The target is muconolactone delta-isomerase.

Target sequence: MEYLTDLVTTVPEGTSPTRVDELRAAEKIRAVELAKAGHLVRLWRPPLDPGEWRSIGLFRANDEAELHEILASLPLHIWMKVTITPLTPHPNDPEYRALQAGGHLQV

Starting binder sequence: NEEIELVEEYISILRKSIKSLIEEGEQNGTMKNPKYKKELAFLLKMFREAVKKLIKLLKEEAEKQ

This is the structural model for those sequences.
């Protein structure tokens, strides 16, 4: 099942820039691992106000419990507030229509 | 093994960040602060999980020999 996530990061006051850089580097590696495992599908940056740290991610997991475990495995998760929207295919989704059309549909 | 190398690099970064956080807590006198304790516990948990993954991968690699 696919999930749209809104990932807002807020660094606690007094955190050294070195630690921020270290956790960013660790997150980059964890993101590669999650992509290889088929869990992280897409990651985008929405329009942001100055100073905002936020990403939009498309994740795949068997259920929300697995999704929460995946999100908790991100090094930056301790600084994140995550909003999760479960998604089902829309009939007019080009990817969904392409999969259905592969069987040669007759109208 | 590329997967082993990625996990080793990840562990190395986490170890550095844990050390940095401990040093910050000692220097700033924040070792009893609930936010510091939560952050340290989180990093330690991540480190333990990464080490477990590395051990599993090394055992799998040895079994292929």
């Amino acid at each position: 099942m696919e999930y749209l996530t809104d990932l807002v990061t807020t660094v606690p006051e007094g955190t050294s820039p070195t630690r921020v850089d270290e956790l960013r580097a660790a997150e980059k590696i964890r993101a590669v691992e999650l992509a290889k495992a088929g869990h992280l599908v897409r990651l985008w940056r929405p329009p942001l106000d100055p100073g905002e740290w936020r990403s939009i991610g498309l994740f795949r997991a068997n259920d929300e419990a697995e999704l929460h475990e995946i999100l908790a495995s991100l090094p930056l998760h301790i600084w994140m507030k995550v909003t999760i929207t479960p998604l089902t295919p829309h009939p007019n989704d080009p990817e969904y229509r392409a999969l259905q059309a592969g069987g040669h549909l007759q109208v | 093994n590329e997967e082993i190398e990625l996990v080793e690099e990840y562990i190395s970064i986490l170890r550095k960040s844990i050390k940095s956080l401990i040093e910050e807590g000692e220097q700033n006198g924040t070792m009893k602060n609930p936010k510091y304790k939560k952050e340290l516990a989180f990093l330690l948990k991540m480190f333990r999980e990464a080490v477990k993954k590395l051990i599993k991968l090394l055992k799998e690699e040895a079994e292929k020999q």

All structures here are predicted, and every verdict on binding is computed from them rather than measured.

## Mutant 1: I13→L

I13→L comes out ahead of the starting design in the prediction. In the binder's first helix, I13 lies against the target's E22, A25 and A26. Leucine keeps only the alanines, while binder S17 shifts to touch target L23 and form a backbone hydrogen bond with E22. Moving the side-chain branch outward may let the helices settle together better. This mutant becomes the reference.

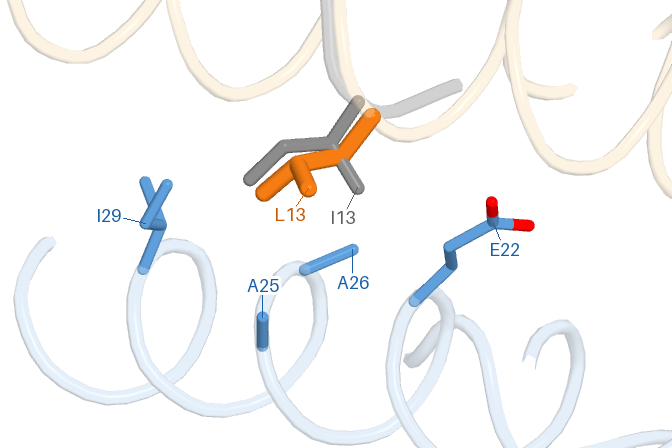
I13→L beside target E22, A25, A26 and I29, with the old side chain in gray, the new one in orange and target residues in blue. Here and below, any dashes link polar atoms that lie close in one sampled model; the text counts only contacts that most of the models share.

## Mutant 2: L6→E/Y10→D/L21→W

L6→E/Y10→D/L21→W falls far behind the reference in the prediction, and the binder cannot be placed reliably. In the reference, L6 grazes target I29 and K36, Y10 covers A26, I29 and P75, and L21 rests against R19. An acid seems ill suited to the nonpolar patch under Y10, though any of these first-helix substitutions could contribute.

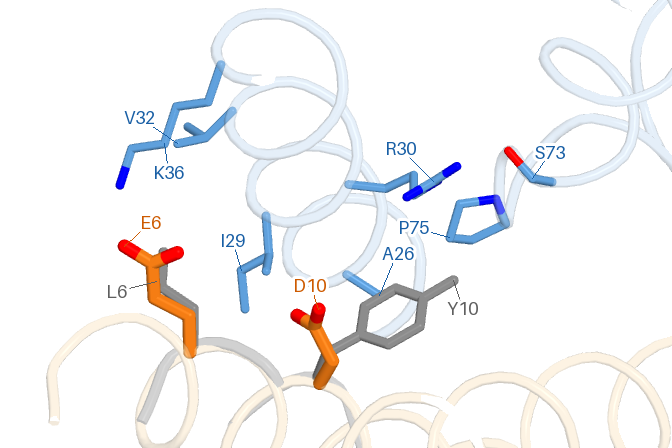
Y10→D and L6→E laid onto the reference pose, near target A26, I29, K36 and P75.

## Mutant 3: Y10→G

On its own, Y10→G is predicted to be very harmful. The tyrosine spans the target's A26 and I29 and the loop residue P75, whereas glycine only brushes I29. Binder L6 picks up target V32 and E33, but the S17 backbone bond to E22 disappears. The likely cost is lost ring packing, perhaps compounded by glycine's tendency to loosen a helix.

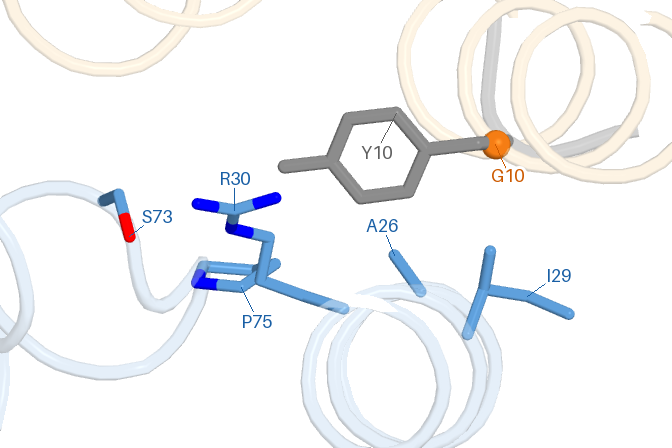
Y10→G with target A26, I29, R30 and P75.

## Mutant 4: L21→A/E24→D/F42→Q

The prediction puts L21→A/E24→D/F42→Q far behind. Alanine still touches target R19, but the shorter acid at binder position 24 loses the salt bridge to it. On the binder's second helix, F42 lies against target P75, H77 and I78, of which glutamine keeps only I78. Either loss could matter, and this mutant does not separate them.

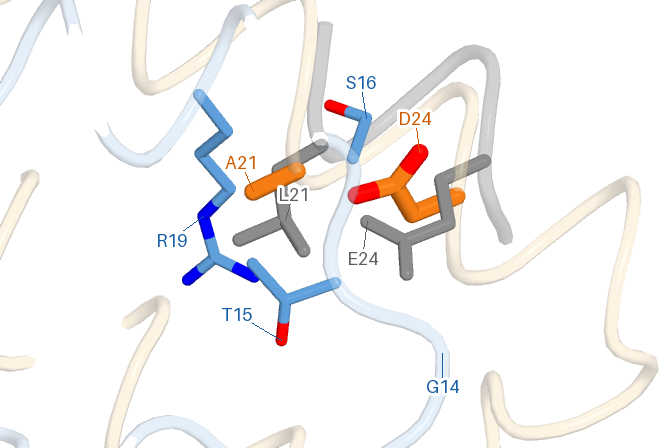
E24→D and L21→A near target T15, S16 and R19.

## Mutant 5: E9→M/L21→Y/M46→I

E9→M/L21→Y/M46→I is predicted to be harmful. Binder positions 9 and 21 keep their target partners, I29 and R19, while isoleucine at 46 holds S73 and P75 but lets go of L74. Binder E2 gains a salt bridge to target K36, and binder K16 and S17 lose their contacts around E22 and L23. The first helix may sit less well, though no single substitution can be blamed.

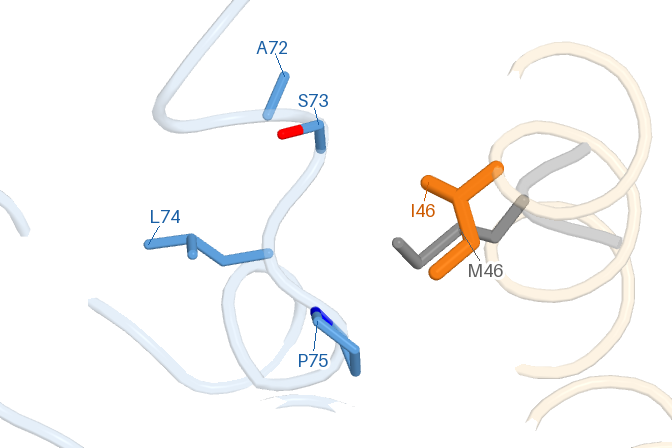
M46→I beside target S73, L74 and P75.

## Mutant 6: E2→Q/Y10→W/E24→S

With E2→Q/Y10→W/E24→S, the design lands far behind and the prediction finds no dependable binding position. Binder E2 only skims target K36 in the reference, so the other substitutions look more consequential. Tryptophan may be too bulky for the tyrosine's site, and serine cannot replace the salt bridge to target R19.

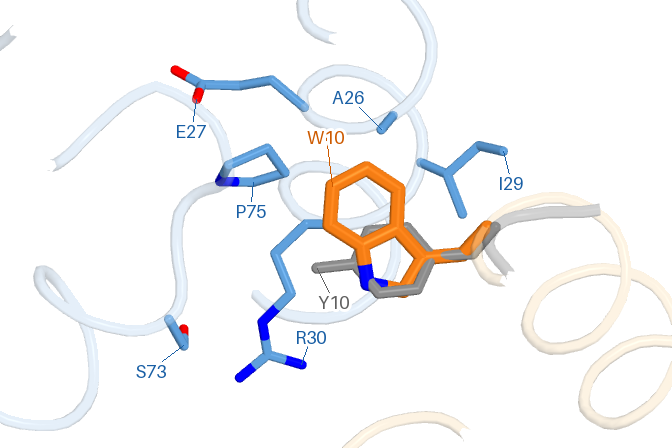
Y10→W laid onto the reference pose, among target A26, I29, R30 and P75.

## Mutant 7: E24→M/K35→P/F42→I

E24→M/K35→P/F42→I is predicted to do great harm, leaving the binder's placement uncertain. Methionine removes the charge that pairs with target R19, and isoleucine removes the ring that meets P75, H77 and I78. Proline, replacing a lysine that touches target P12, could also distort the binder's second helix. Any of these might be enough.

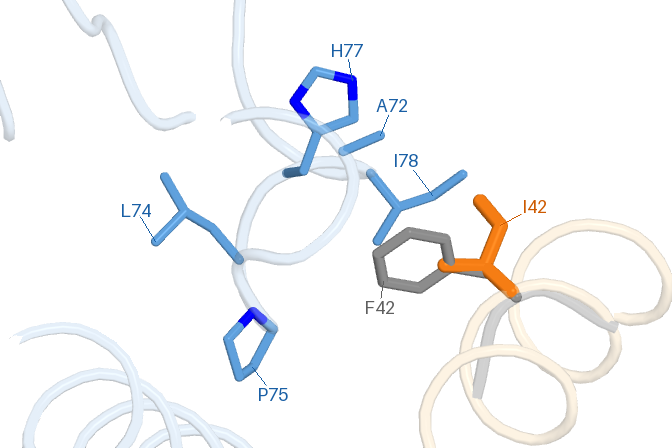
F42→I laid onto the reference pose, next to target P75, H77 and I78.

## Mutant 8: S17→A

S17→A comes out ahead in the prediction. Both residues touch target L23 and hydrogen-bond to E22 through the backbone, so the contacts do not explain the gain. Alanine favors helices and has no hydroxyl to bury beside a leucine, either of which may help. The reference now carries I13→L/S17→A.

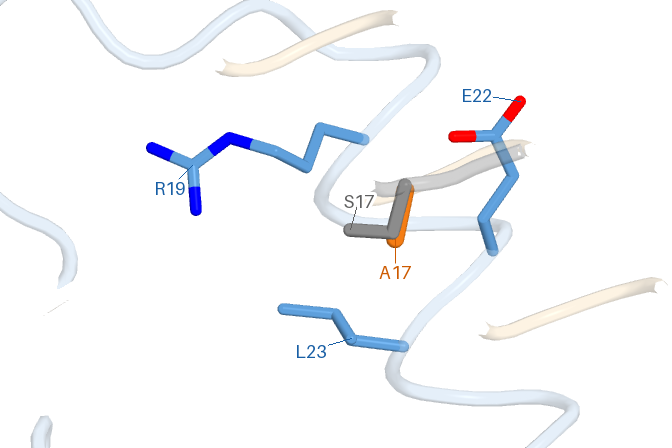
S17→A with target R19, E22 and L23.

## Mutant 9: Y10→K/F42→Q/K53→R

Y10→K/F42→Q/K53→R trails far behind in the prediction. Lysine at 10 keeps target I29 and forms a salt bridge with E33, but gives up A26 and P75 and sits near the like-charged R30. Glutamine at 42 retains only I78, and arginine at 53 loses the lysine's bridge to E33. Removing both rings from around target P75 probably outweighs the new charge pair.

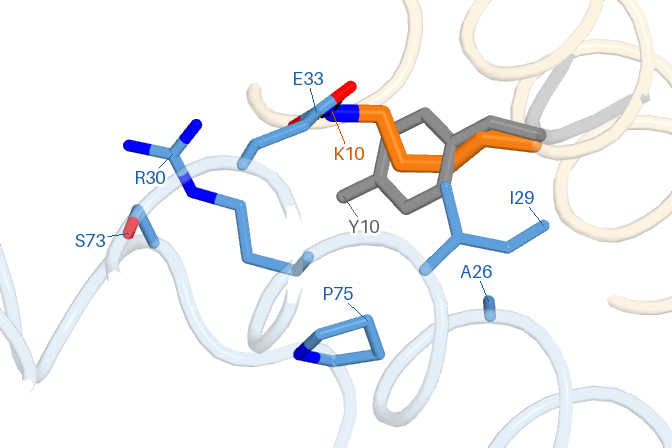
Y10→K near target A26, I29, R30, E33 and P75.

## Mutant 10: F42→Q

F42→Q alone is predicted to be very harmful. Glutamine again touches target I78 while losing P75 and H77. The first helix is affected too, as binder S20 loses its hydrogen bond to E22, and binder E24 its bond to the S16 backbone. The broad nonpolar ring appears to steady the whole interface, and its loss could account for much of the decline in mutants 4 and 9.

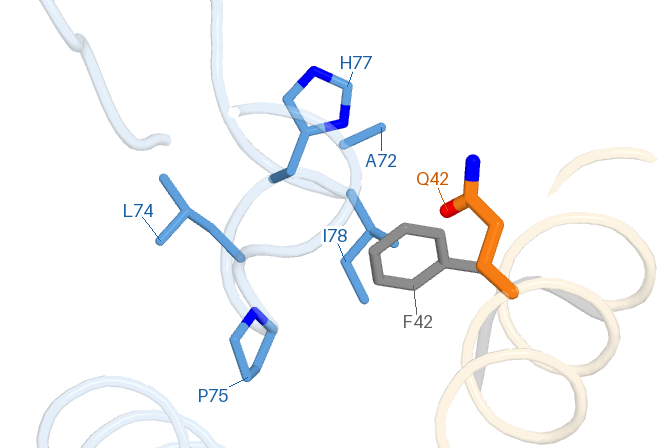
F42→Q beside target P75, H77 and I78.

## Mutant 11: L13→K

The prediction places L13→K behind the reference. Lysine still reaches target A25 and A26 and adds a salt bridge to E22, but binder A17 and S20 both lose their hydrogen bonds to that glutamate. The new pairing may compete with those bonds, and a charged residue is probably a poorer cover for the alanines.

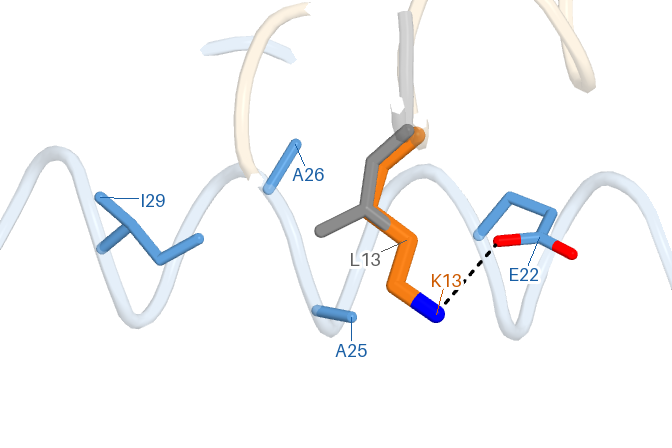
L13→K with target E22, A25 and A26.

## Mutant 12: S20→N

S20→N is predicted to be harmless, finishing about level with the reference. Like serine, asparagine lies against target R19 and hydrogen-bonds to E22, and binder A17 now touches R19 as well. Either small polar side chain seems able to fill the role. The reference keeps serine.

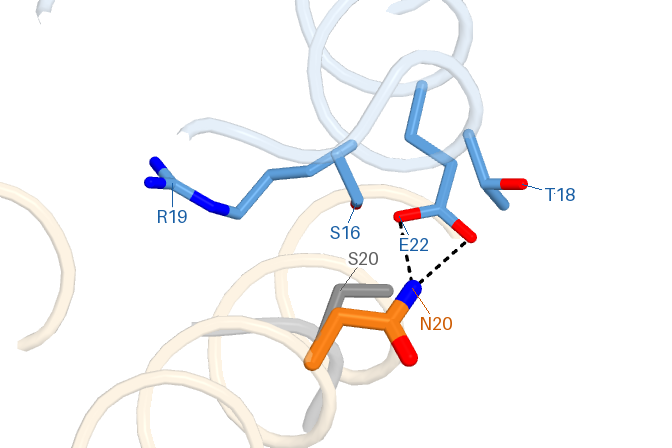
S20→N near target R19 and E22.

## Mutant 13: L6→K/A17→S/K53→R

L6→K/A17→S/K53→R comes out behind in the prediction. Local contacts change little: binder position 6 still grazes target I29, serine keeps L23 and E22 while adding R19, and arginine preserves the E33 salt bridge. Farther off, binder N28 loses its hydrogen bond to the backbone of target G14. Undoing the helpful S17→A is a plausible cause, but it is not isolated here.

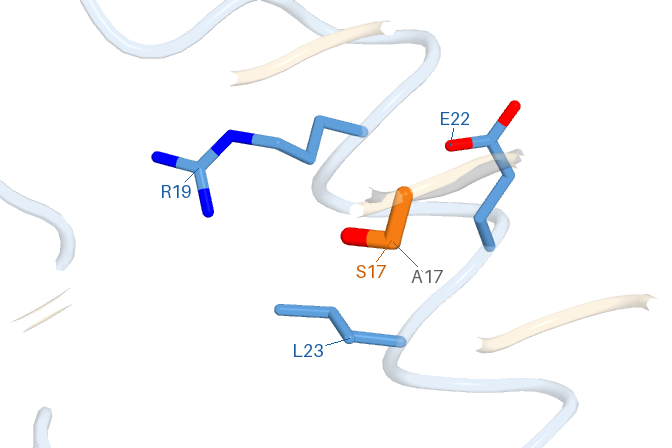
A17→S beside target R19, E22 and L23.

## Mutant 14: A17→D/L21→W/K38→V

A17→D/L21→W/K38→V drops far behind, and the binder is predicted to sit differently. Aspartate leaves target L23 for T18 and E22, bringing like charges together. Tryptophan fails to hold leucine's contact with R19, and valine loses lysine's faint touch on I78. Repulsion and added bulk may together displace the first helix.

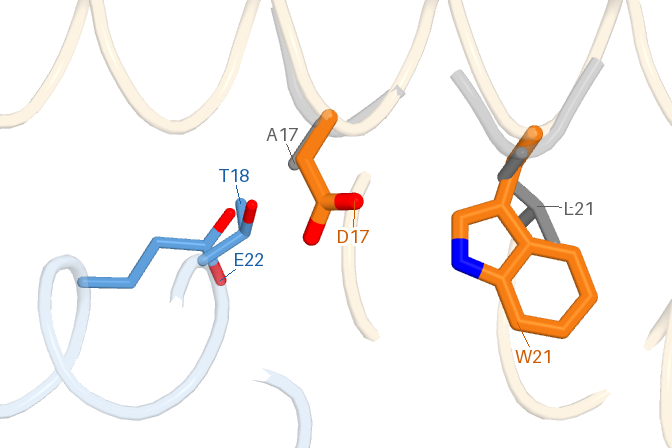
A17→D and L21→W near target T18 and E22, with the old binder laid onto the new pose.

## Mutant 15: Y10→N/K19→R/S20→E

For Y10→N/K19→R/S20→E, the predicted harm is large, and no trustworthy arrangement emerges. Asparagine lacks the ring that covers target A26, I29, R30 and P75, while glutamate at 20 would put an acid beside target E22. Binder K19 has no persistent partner in the reference, making it the least likely cause.

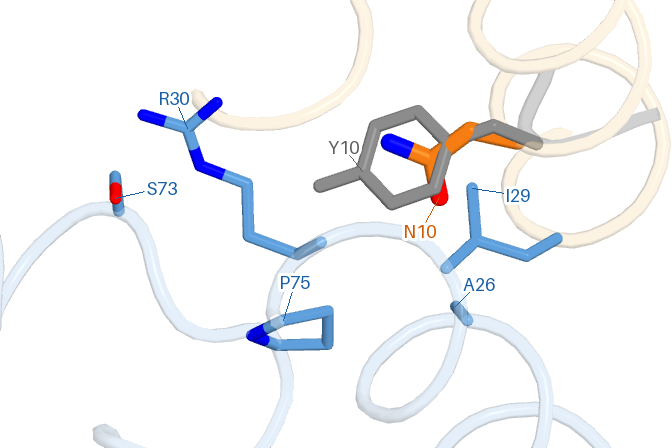
Y10→N with target A26, I29, R30 and P75.

## Mutant 16: L21→D

L21→D by itself is predicted to be very harmful. Aspartate stays against target R19 and even forms a salt bridge with it. However, binder A17 loses E22 and L23, and binder K35 comes close to the like-charged R19. Leucine probably suits the nonpolar stem of the arginine, whose charge the binder's E24 already meets.

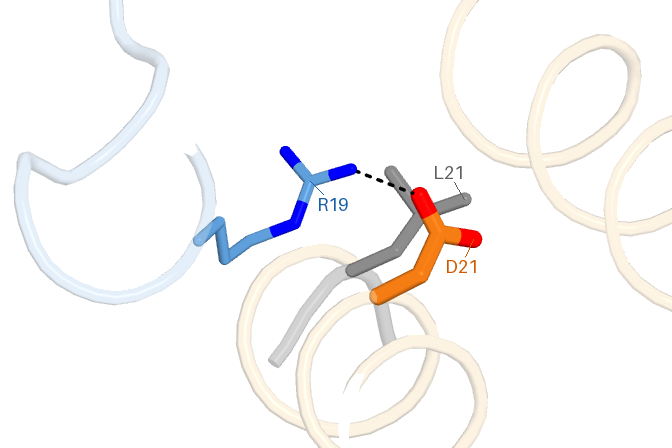
L21→D beside target R19.

## Mutant 17: K19→N/N28→Q/M46→L

K19→N/N28→Q/M46→L is predicted to be helpful. Binder position 19 stays free of lasting target contacts. The longer glutamine at 28 keeps the hydrogen bond to the target's G14 backbone and now also nestles against that residue. Leucine at 46 holds S73 and P75 without L74, as isoleucine does in mutant 5, so L74 seems dispensable. The credit cannot be divided, and all three substitutions are kept.

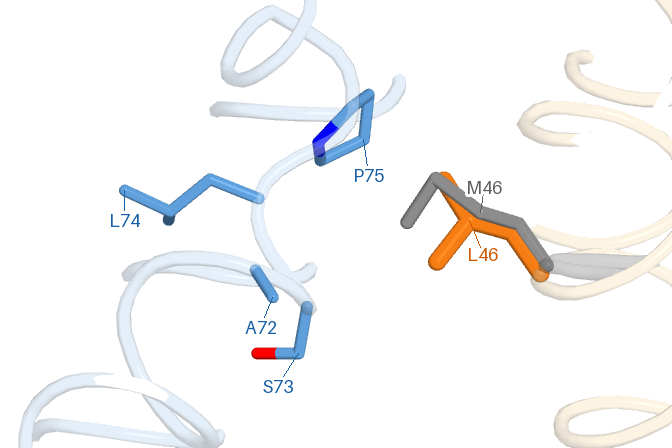
M46→L with target S73, L74 and P75.

## What the target favors

The best design is mutant 17, which carries I13→L/S17→A/K19→N/N28→Q/M46→L. It comes out far ahead of the start in the prediction, with a confidently modelled interface.

Final binder sequence: NEEIELVEEYISLLRKAINSLIEEGEQQGTMKNPKYKKELAFLLKLFREAVKKLIKLLKEEAEKQ

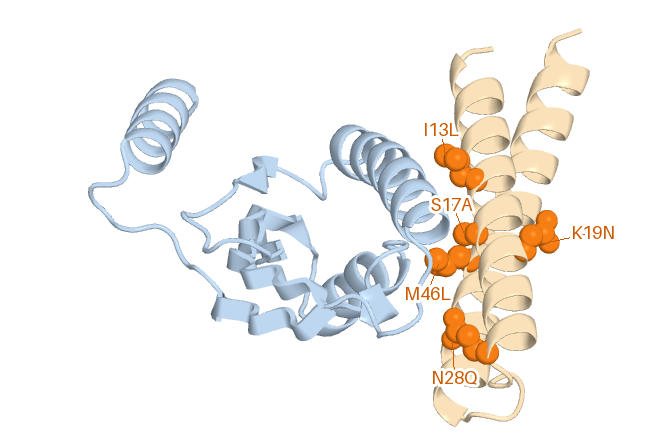
The final complex, with the target in pale blue, the binder in pale orange and side chains that differ from the start as orange spheres.

The predictions favor aromatic rings at binder positions 10 and 42, flanking target P75: tyrosine against A26, I29 and R30, and phenylalanine against H77 and I78. Every mutant that replaces either falls far behind. Along the first helix, they favor leucine at 13 over target A25 and A26, alanine at 17 beside L23, serine or asparagine at 20 to bond with E22, and leucine at 21 against R19.

Around this core, the binder's E24 and E39 pair with target R19, K53 pairs with E33, Q28 meets G14, and L46 lies against S73 and P75. None of these is tested alone, although every mutant that changes E24 is far behind.

The predictions argue against trading nonpolar packing for charge, since both L13→K and L21→D gain a salt bridge and still lose ground. With weaker support, from combined substitutions only, they also discourage acids facing target E22, tryptophan at binder positions 10 and 21, and proline within the second helix.